Redesigning a minibinder for a DUF4440 protein

The target is a DUF4440 domain-containing protein from Ktedonobacter racemifer DSM 44963, and the binder is a 70-residue minibinder. Nothing here has been measured: structures and binding outcomes alike are a model's predictions.

Target sequence: MHLDQPVQREILLVQEQFWKALKTRDASLLATILAPTFVGRSPGEPDQTRGEFITILTAFPISISEIAGEAIEVHVFGEVAVLTGVQVAQLHLPEGRVRSSRVMLSNVFRQEDLSWRMVLSHSFEIVQDL

Starting design: MTEEQREELEYRLVQRALFRKVLEAYRKFVAEHPDDPEGAYEFLKYGFDLYFDILMNPELFAEAKRRLLG

Folding the sequences together gives this model.
């Protein structure tokens, strides 16, 4: 773990930039985080390419007021890193309703040209708080 | 502990156990194929996709829970 400390910190920073991009709907920022080969998977939905993921997340009329991680772990294997944990968010629906979201994440990153990019995201929404 | 909190805990424990198995297999693959980093990545991706499918299938998840959590 000690030898991986700088990379773990870097992965956490990339993950925080990802959450910032979702919150601000910043397609340009998302495009710098997601690898060209990115695949996103969620229950009940087709696999999403990088372009599809960006389009879906930035076009929806749902605002995120808060988003953060809980129980985040990062495991580093050379030029591959895996982040796991729970994503917690507050969502504002178009009708003005607010709901919480808890999503189990497994995100895989690869180092490309000295930058870490997300190549795979498995997300599974846990039963929502009511 | 609510039922929803219990379900979340069970998913996290099963996910963590399956994740550990994928990482163990990945480490072995890398050791056996040190000159094939793209193959190692595809192997890791395949393993994660397989365990994601287990988490998504109620019958497979129930079986994994029984085997891994007792």

The binder lays two helices across the target's strands. Helix 1 runs from target Ile126 and Arg102 past Met104 to Phe77, while helix 2 covers Val82, Val108 and His122 and forms salt bridges with Arg41 and Arg110.

Each trial mutates the incumbent, the best design so far. Throughout, binder residues are spelled out, and three-letter names belong to the target.

Problem: What comes of changing glutamate 8 to leucine and glutamine 15 to glutamate? On helix 1, the glutamate pairs with target Arg102 and touches Ile126; the glutamine touches Met104 and hydrogen-bonds to Ser106.

Solution: A large predicted loss, with no reliable pose. Removing a salt bridge and putting charge beside greasy Met104 may both hurt.

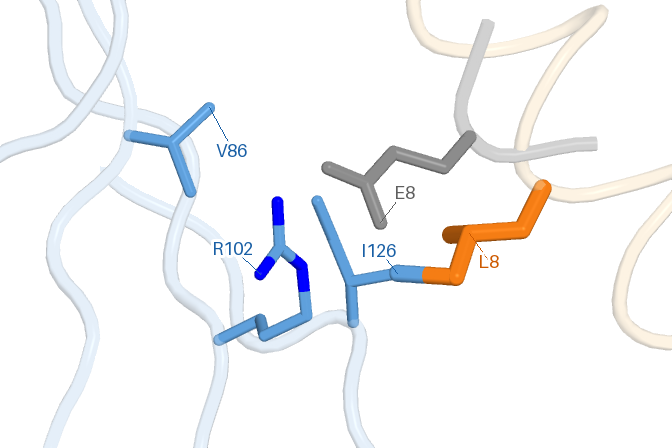
Glutamate 8 (gray) to leucine (orange), with target Val86, Arg102 and Ile126 in blue. Each close-up shows one of several predicted models, with close polar atoms joined by dashes; some don't hold up in repeat predictions, and the text doesn't count them.

Problem: What about phenylalanine 48 to histidine and methionine 56 to glutamate, on helix 2? The ring covers target Val82, Ser106 and Val108; the methionine meets Pro43 and Phe124.

Solution: The variant comes out far behind in the prediction and cannot be placed confidently. Both largely nonpolar patches probably disfavor these replacements.

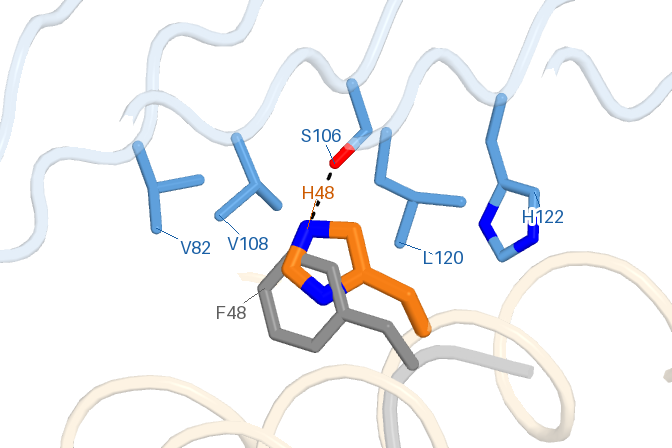
Phenylalanine 48 to histidine, near target Val82, Ser106 and Val108.

Problem: How do glutamate 8 to methionine and aspartate 53 to glutamate fare? The original acids pair with target Arg102 and Arg41, respectively.

Solution: They are predicted to bind far worse, in an uncertain pose. Methionine's inability to form a salt bridge may contribute.

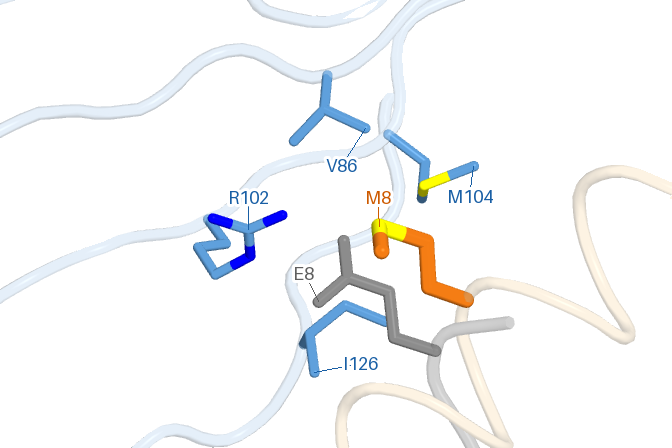
Glutamate 8 to methionine, near target Arg102 and Ile126.

Problem: What follows from arginine 12 to methionine, arginine 27 to tyrosine and leucine 44 to valine? The arginines rest on target Met104 and Phe77; the leucine grazes Val80, Val82 and Val108.

Solution: This trial underperforms badly in silico. Without a dependable structure, the cause is unclear.

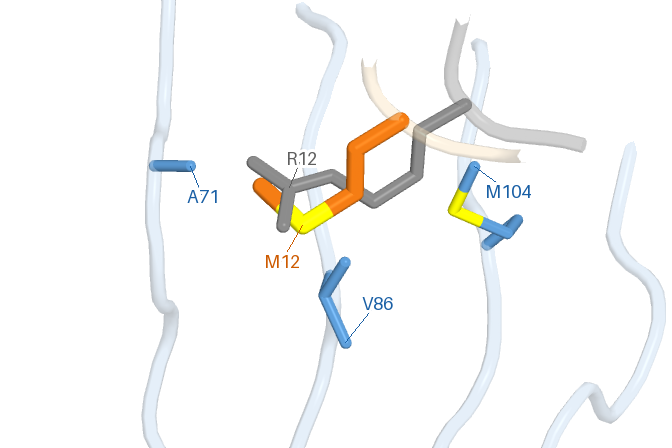
Arginine 12 to methionine, near target Ala71, Val86 and Met104.

Problem: And tyrosine 11 to methionine with arginine 27 to tryptophan? The tyrosine lies against target Met104 and Phe124, the arginine against Phe77.

Solution: The pair is expected to reduce affinity. No clear pose emerges, but losing the ring beside Phe124 could matter.

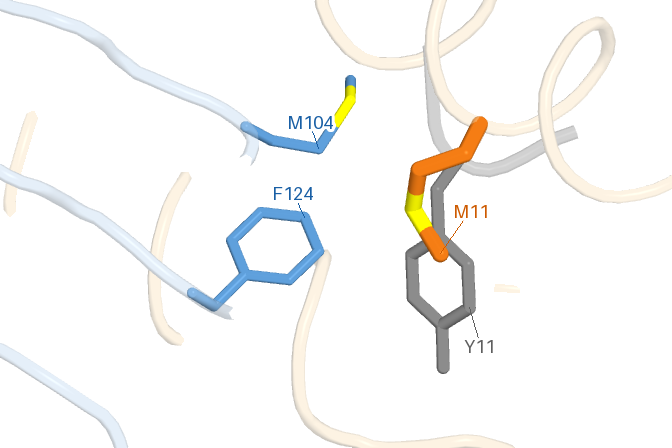
Tyrosine 11 to methionine, beside target Met104 and Phe124.

Problem: What happens with glutamate 8 to isoleucine and glutamate 38 to glutamine? These acids bridge to target Arg102 and Arg110.

Solution: A predicted loss, with placement unresolved. Leaving two target arginines without their partners is a plausible cause.

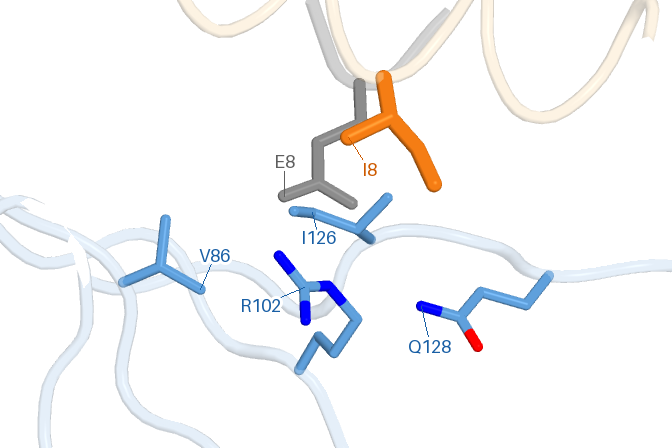
Glutamate 8 to isoleucine, near target Arg102 and Ile126.

Problem: What do phenylalanine 48 to tyrosine and phenylalanine 52 to glutamine do? The first ring contacts target Val82, Ser106 and Val108, the second Arg41, Ser42, His122 and Ser123.

Solution: Predicted binding is much worse, and the pose is unreliable. Adding polar groups may disturb the central packing.

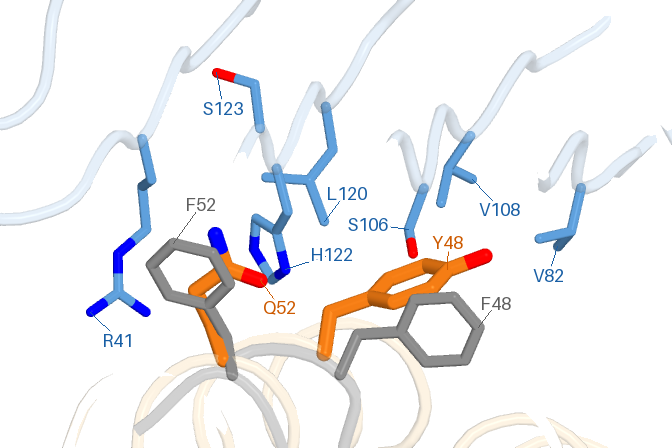
Phenylalanine 48 to tyrosine and phenylalanine 52 to glutamine, overlaid on the earlier pose near target Val82 and His122.

Problem: How about glutamate 8 to tryptophan and aspartate 49 to tyrosine? The glutamate pairs with target Arg102; the aspartate pairs with Arg41 and hydrogen-bonds to His122.

Solution: The design falls far behind in the prediction, with no settled pose. Bulky rings seem poor substitutes for these salt bridges.

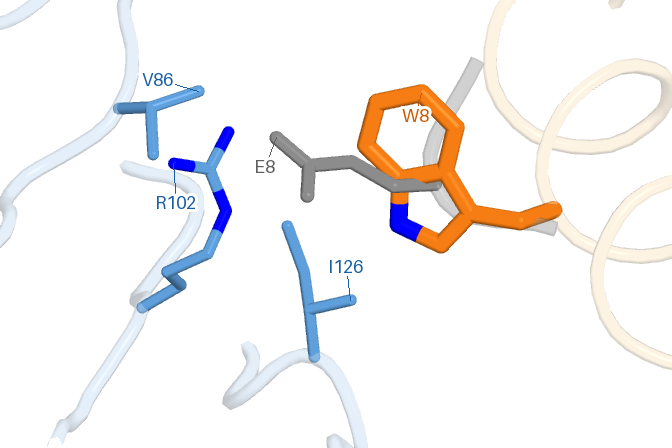
Glutamate 8 to tryptophan, near target Val86, Arg102 and Ile126.

Problem: Where do glutamate 8 to lysine, tyrosine 26 to valine and aspartate 53 to glutamate lead? The original residues meet target Arg102, Phe77 and Arg41, respectively.

Solution: To a large predicted loss and uncertain placement. Lysine may repel Arg102, and valine may fall short of Phe77.

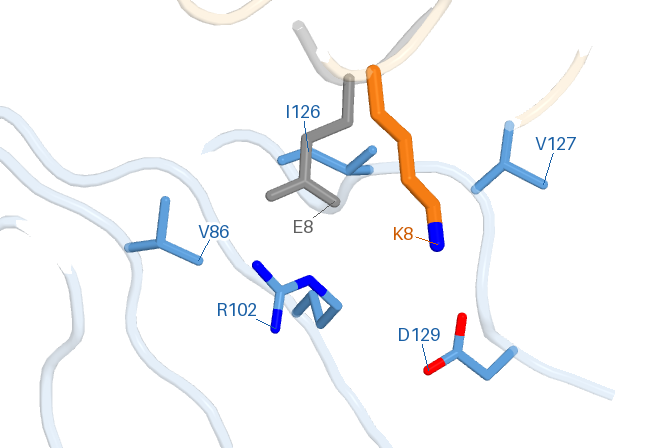
Glutamate 8 to lysine, overlaid on the earlier pose near target Arg102 and Asp129.

Problem: What of leucine 44 to glycine and phenylalanine 52 to tyrosine? The leucine skims target Val80, Val82 and Val108; the ring sits against Arg41, Ser42, His122 and Ser123.

Solution: The variant underperforms in silico and lacks a trustworthy pose. Glycine might loosen helix 2, or the added hydroxyl might fit poorly.

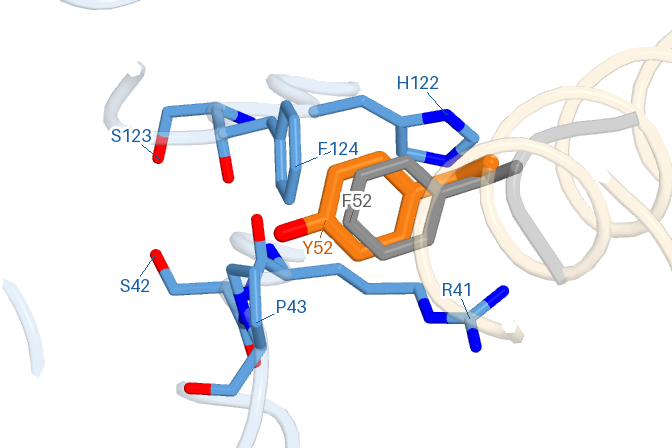
Phenylalanine 52 to tyrosine, overlaid on the earlier pose near target Arg41 and His122.

Problem: What comes of glutamine 15 to phenylalanine and aspartate 53 to glutamate? The glutamine touches target Met104 and hydrogen-bonds to Ser106; the aspartate pairs with Arg41.

Solution: A large predicted gain makes this the incumbent. The new ring rests on Met104 without the hydrogen bond, and glutamate 53 has no lasting contact. Elsewhere, arginines 12 and 20 gain salt bridges to target Glu70 and Glu73, and phenylalanine 19 reaches Ser106. An aromatic face against methionine is a likely contributor, though neither mutation is tested alone.

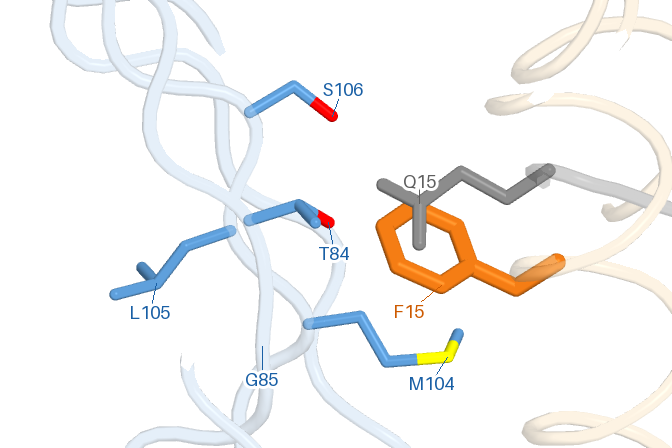
Glutamine 15 to phenylalanine, near target Gly85, Met104 and Ser106.

Problem: How do glutamate 8 to aspartate and phenylalanine 48 to isoleucine fare? The acid engages target Arg102 and Ile126; the ring now touches Val82, Ser106 and His122.

Solution: The pair outperforms the incumbent in silico and is kept. Aspartate holds the salt bridge but loses Ile126, and isoleucine touches only His122. Phenylalanine 15 gains target Gly85, tyrosine 26 gains Val80, and phenylalanine 19 trades His75, Val82 and Ser106 for Glu73. Smaller side chains of similar chemistry may let the helices resettle.

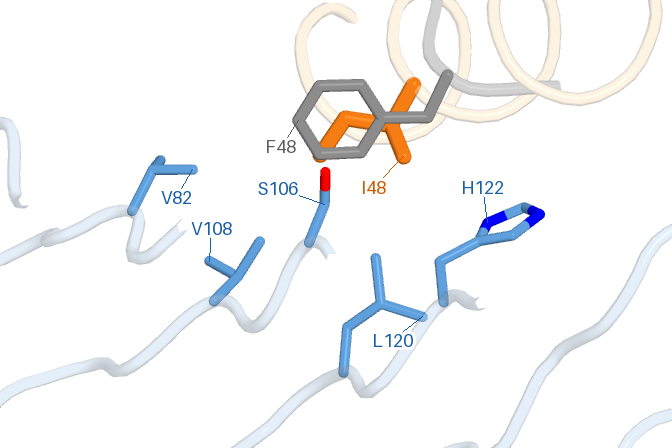
Phenylalanine 48 to isoleucine, near target Val82, Ser106 and His122.

Problem: What about leucine 44 to tyrosine and lysine 45 to methionine? The leucine now nestles against target Val82 and Val108, while the lysine brushes Leu120.

Solution: These mutations are expected to reduce affinity sharply. The pose is unresolved, but tyrosine may be too large for the space by the valines.

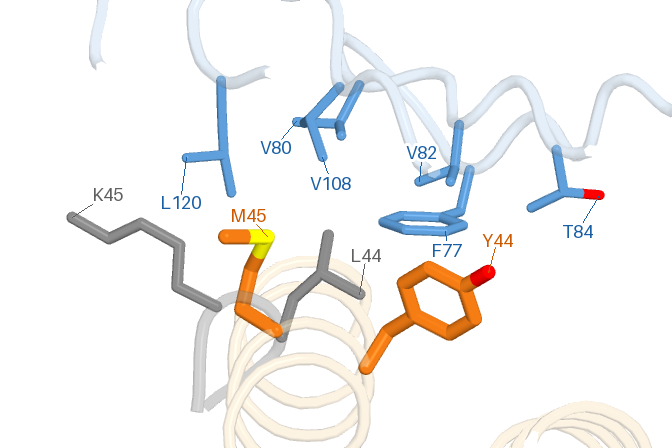
Leucine 44 to tyrosine and lysine 45 to methionine, near target Val82, Val108 and Leu120.

Problem: What happens with glutamate 4 to tyrosine and phenylalanine 19 to leucine? The glutamate scarcely reaches target Gln128; the ring lies on Glu73 and Thr84.

Solution: The variant comes out behind in the prediction. Tyrosine finds Val127, leucine retains Thr84 and isoleucine 48 gains Ser106, but the binder loses its Gly85 and Val80 contacts and its Glu73 salt bridge. The ring at position 19 may help seat helix 1.

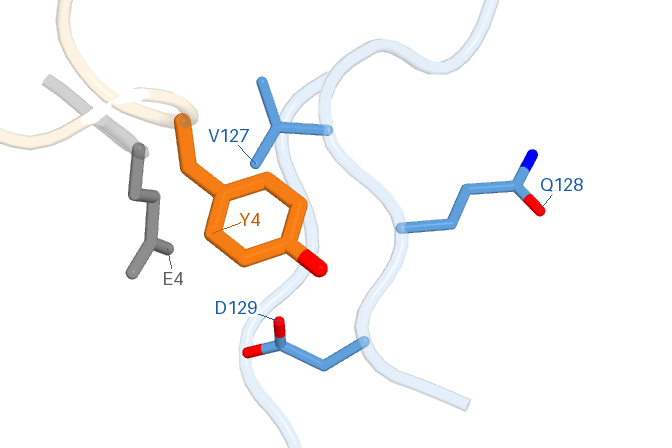
Glutamate 4 to tyrosine, near target Val127, Gln128 and Asp129.

Problem: And tyrosine 11 to histidine, phenylalanine 15 to leucine and tyrosine 41 to phenylalanine? In turn, these rings cover target Phe124 and Ile126, Gly85 and Met104, and Val108 and Val119.

Solution: The design is predicted to bind far worse, with no convincing pose. Smaller side chains may leave these nonpolar surfaces poorly covered.

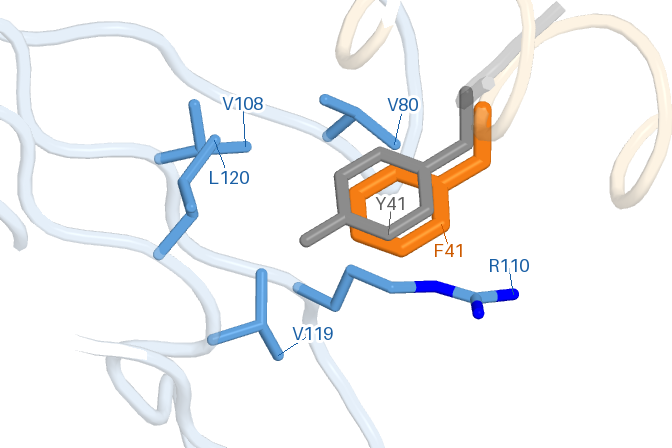
Tyrosine 41 to phenylalanine, near target Val108, Arg110 and Val119.

Problem: What do glutamate 7 to serine, arginine 12 to tyrosine and methionine 56 to aspartate do? The glutamate has no regular partner, the arginine touches target Val86 near like-charged Arg102, and the methionine meets Pro43 and Phe124.

Solution: They underperform heavily in silico, leaving placement uncertain. An acid beside Pro43 and Phe124 is again a suspect.

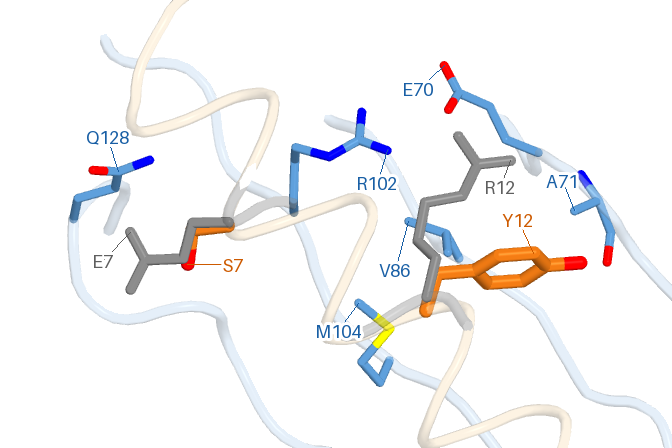
Arginine 12 to tyrosine and glutamate 7 to serine, overlaid on the earlier pose near target Glu70, Val86 and Gln128.

Problem: What follows from glutamate 4 to aspartate, arginine 20 to proline and glutamate 38 to lysine? The first grazes target Gln128; the others bridge to Glu73 and Arg110.

Solution: A large predicted loss. Aspartate touches Val127, but both bridges vanish, along with the Gly85 contact and tyrosine 51's hydrogen bond to Ser106. Phenylalanine 19 shifts from Glu73 to Val82. Proline probably distorts helix 1, and lysine may repel Arg110.

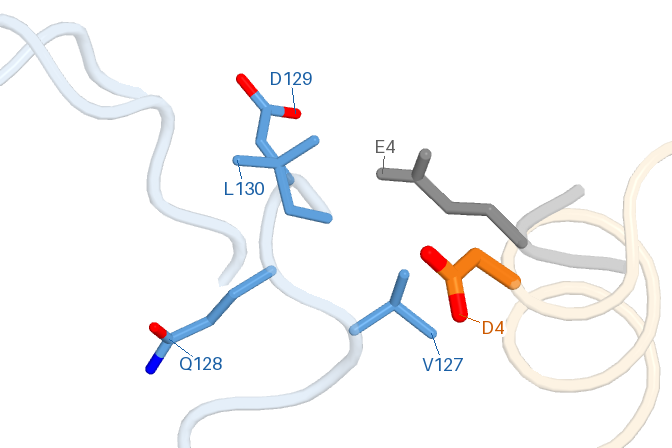
Glutamate 4 to aspartate, near target Val127, Gln128 and Asp129.

Problem: How about glutamate 4 to aspartate, aspartate 8 to asparagine and tyrosine 26 to lysine? The glutamate brushes target Gln128, the aspartate pairs with Arg102, and the tyrosine covers Phe77 and Val80.

Solution: This trial lands far behind in the prediction, without a firm pose. It plausibly suffers from losing a salt bridge and putting charge on a hydrophobic patch.

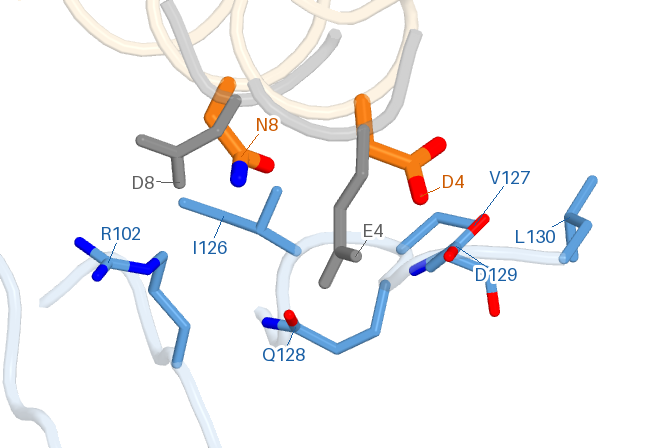
Aspartate 8 to asparagine and glutamate 4 to aspartate, near target Arg102 and Gln128.

Problem: What comes of aspartate 8 to glutamate, alanine 17 to isoleucine and methionine 56 to glutamine? The aspartate pairs with target Arg102, the alanine has no consistent contact, and the methionine touches Pro43 and Phe124.

Solution: The combination is expected to enhance affinity and becomes the incumbent. Glutamate keeps the bridge and regains Ile126, glutamine keeps methionine's partners, and isoleucine finds none. Tyrosine 11 and leucine 55 both gain target Met104. Fuller packing may explain the gain, but no single mutation can be credited.

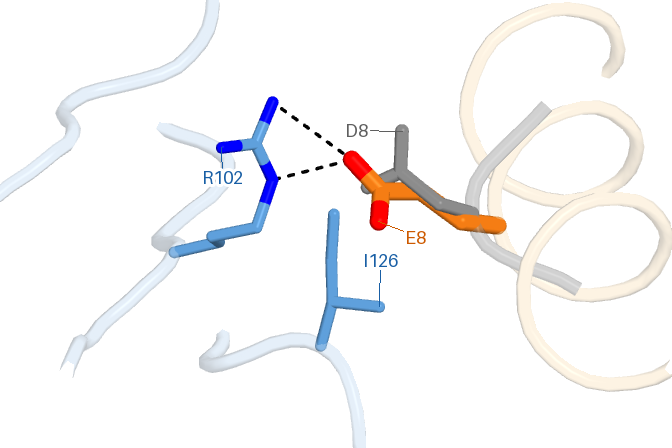
Aspartate 8 to glutamate, beside target Arg102 and Ile126.

This last incumbent is the best overall, predicted to bind far better than the start. It carries glutamine 15 to phenylalanine, alanine 17 to isoleucine, phenylalanine 48 to isoleucine, aspartate 53 to glutamate and methionine 56 to glutamine.

Final design: MTEEQREELEYRLVFRILFRKVLEAYRKFVAEHPDDPEGAYEFLKYGIDLYFEILQNPELFAEAKRRLLG

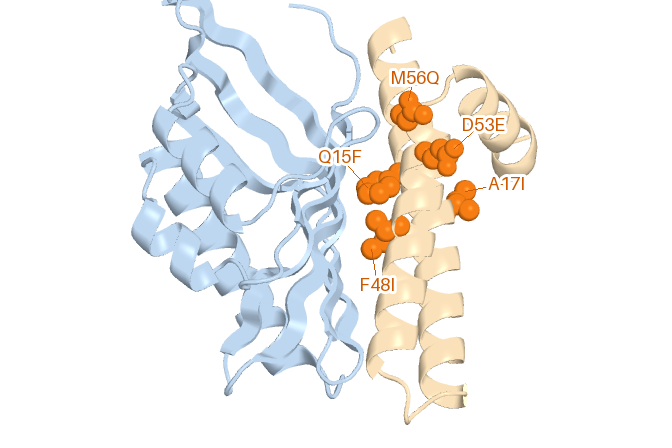
The final complex, with the target pale blue, the binder pale orange and side chains that differ from the start as orange spheres.

Because the mutations come in groups, lessons about single positions are inferences. The predictions favor a hydrophobic center: aromatic rings at binder positions 11, 15 and 52 around target Met104, at 19 on Thr84, and at 26 on Phe77 and Val80. Moderately sized nonpolar residues suit binder positions 44 and 48, while 56 accepts uncharged methionine or glutamine.

Around that center, they favor matched charges: acids at binder positions 8, 38 and 49 for target Arg102, Arg110 and Arg41, and arginines at 12 and 20 for Glu70 and Glu73. The salt bridge from binder position 53 appears dispensable. The predictions argue against giving up the acid at 8, putting one at 15 or 56, making 48 or 52 more polar, and introducing glycine or proline into the helices.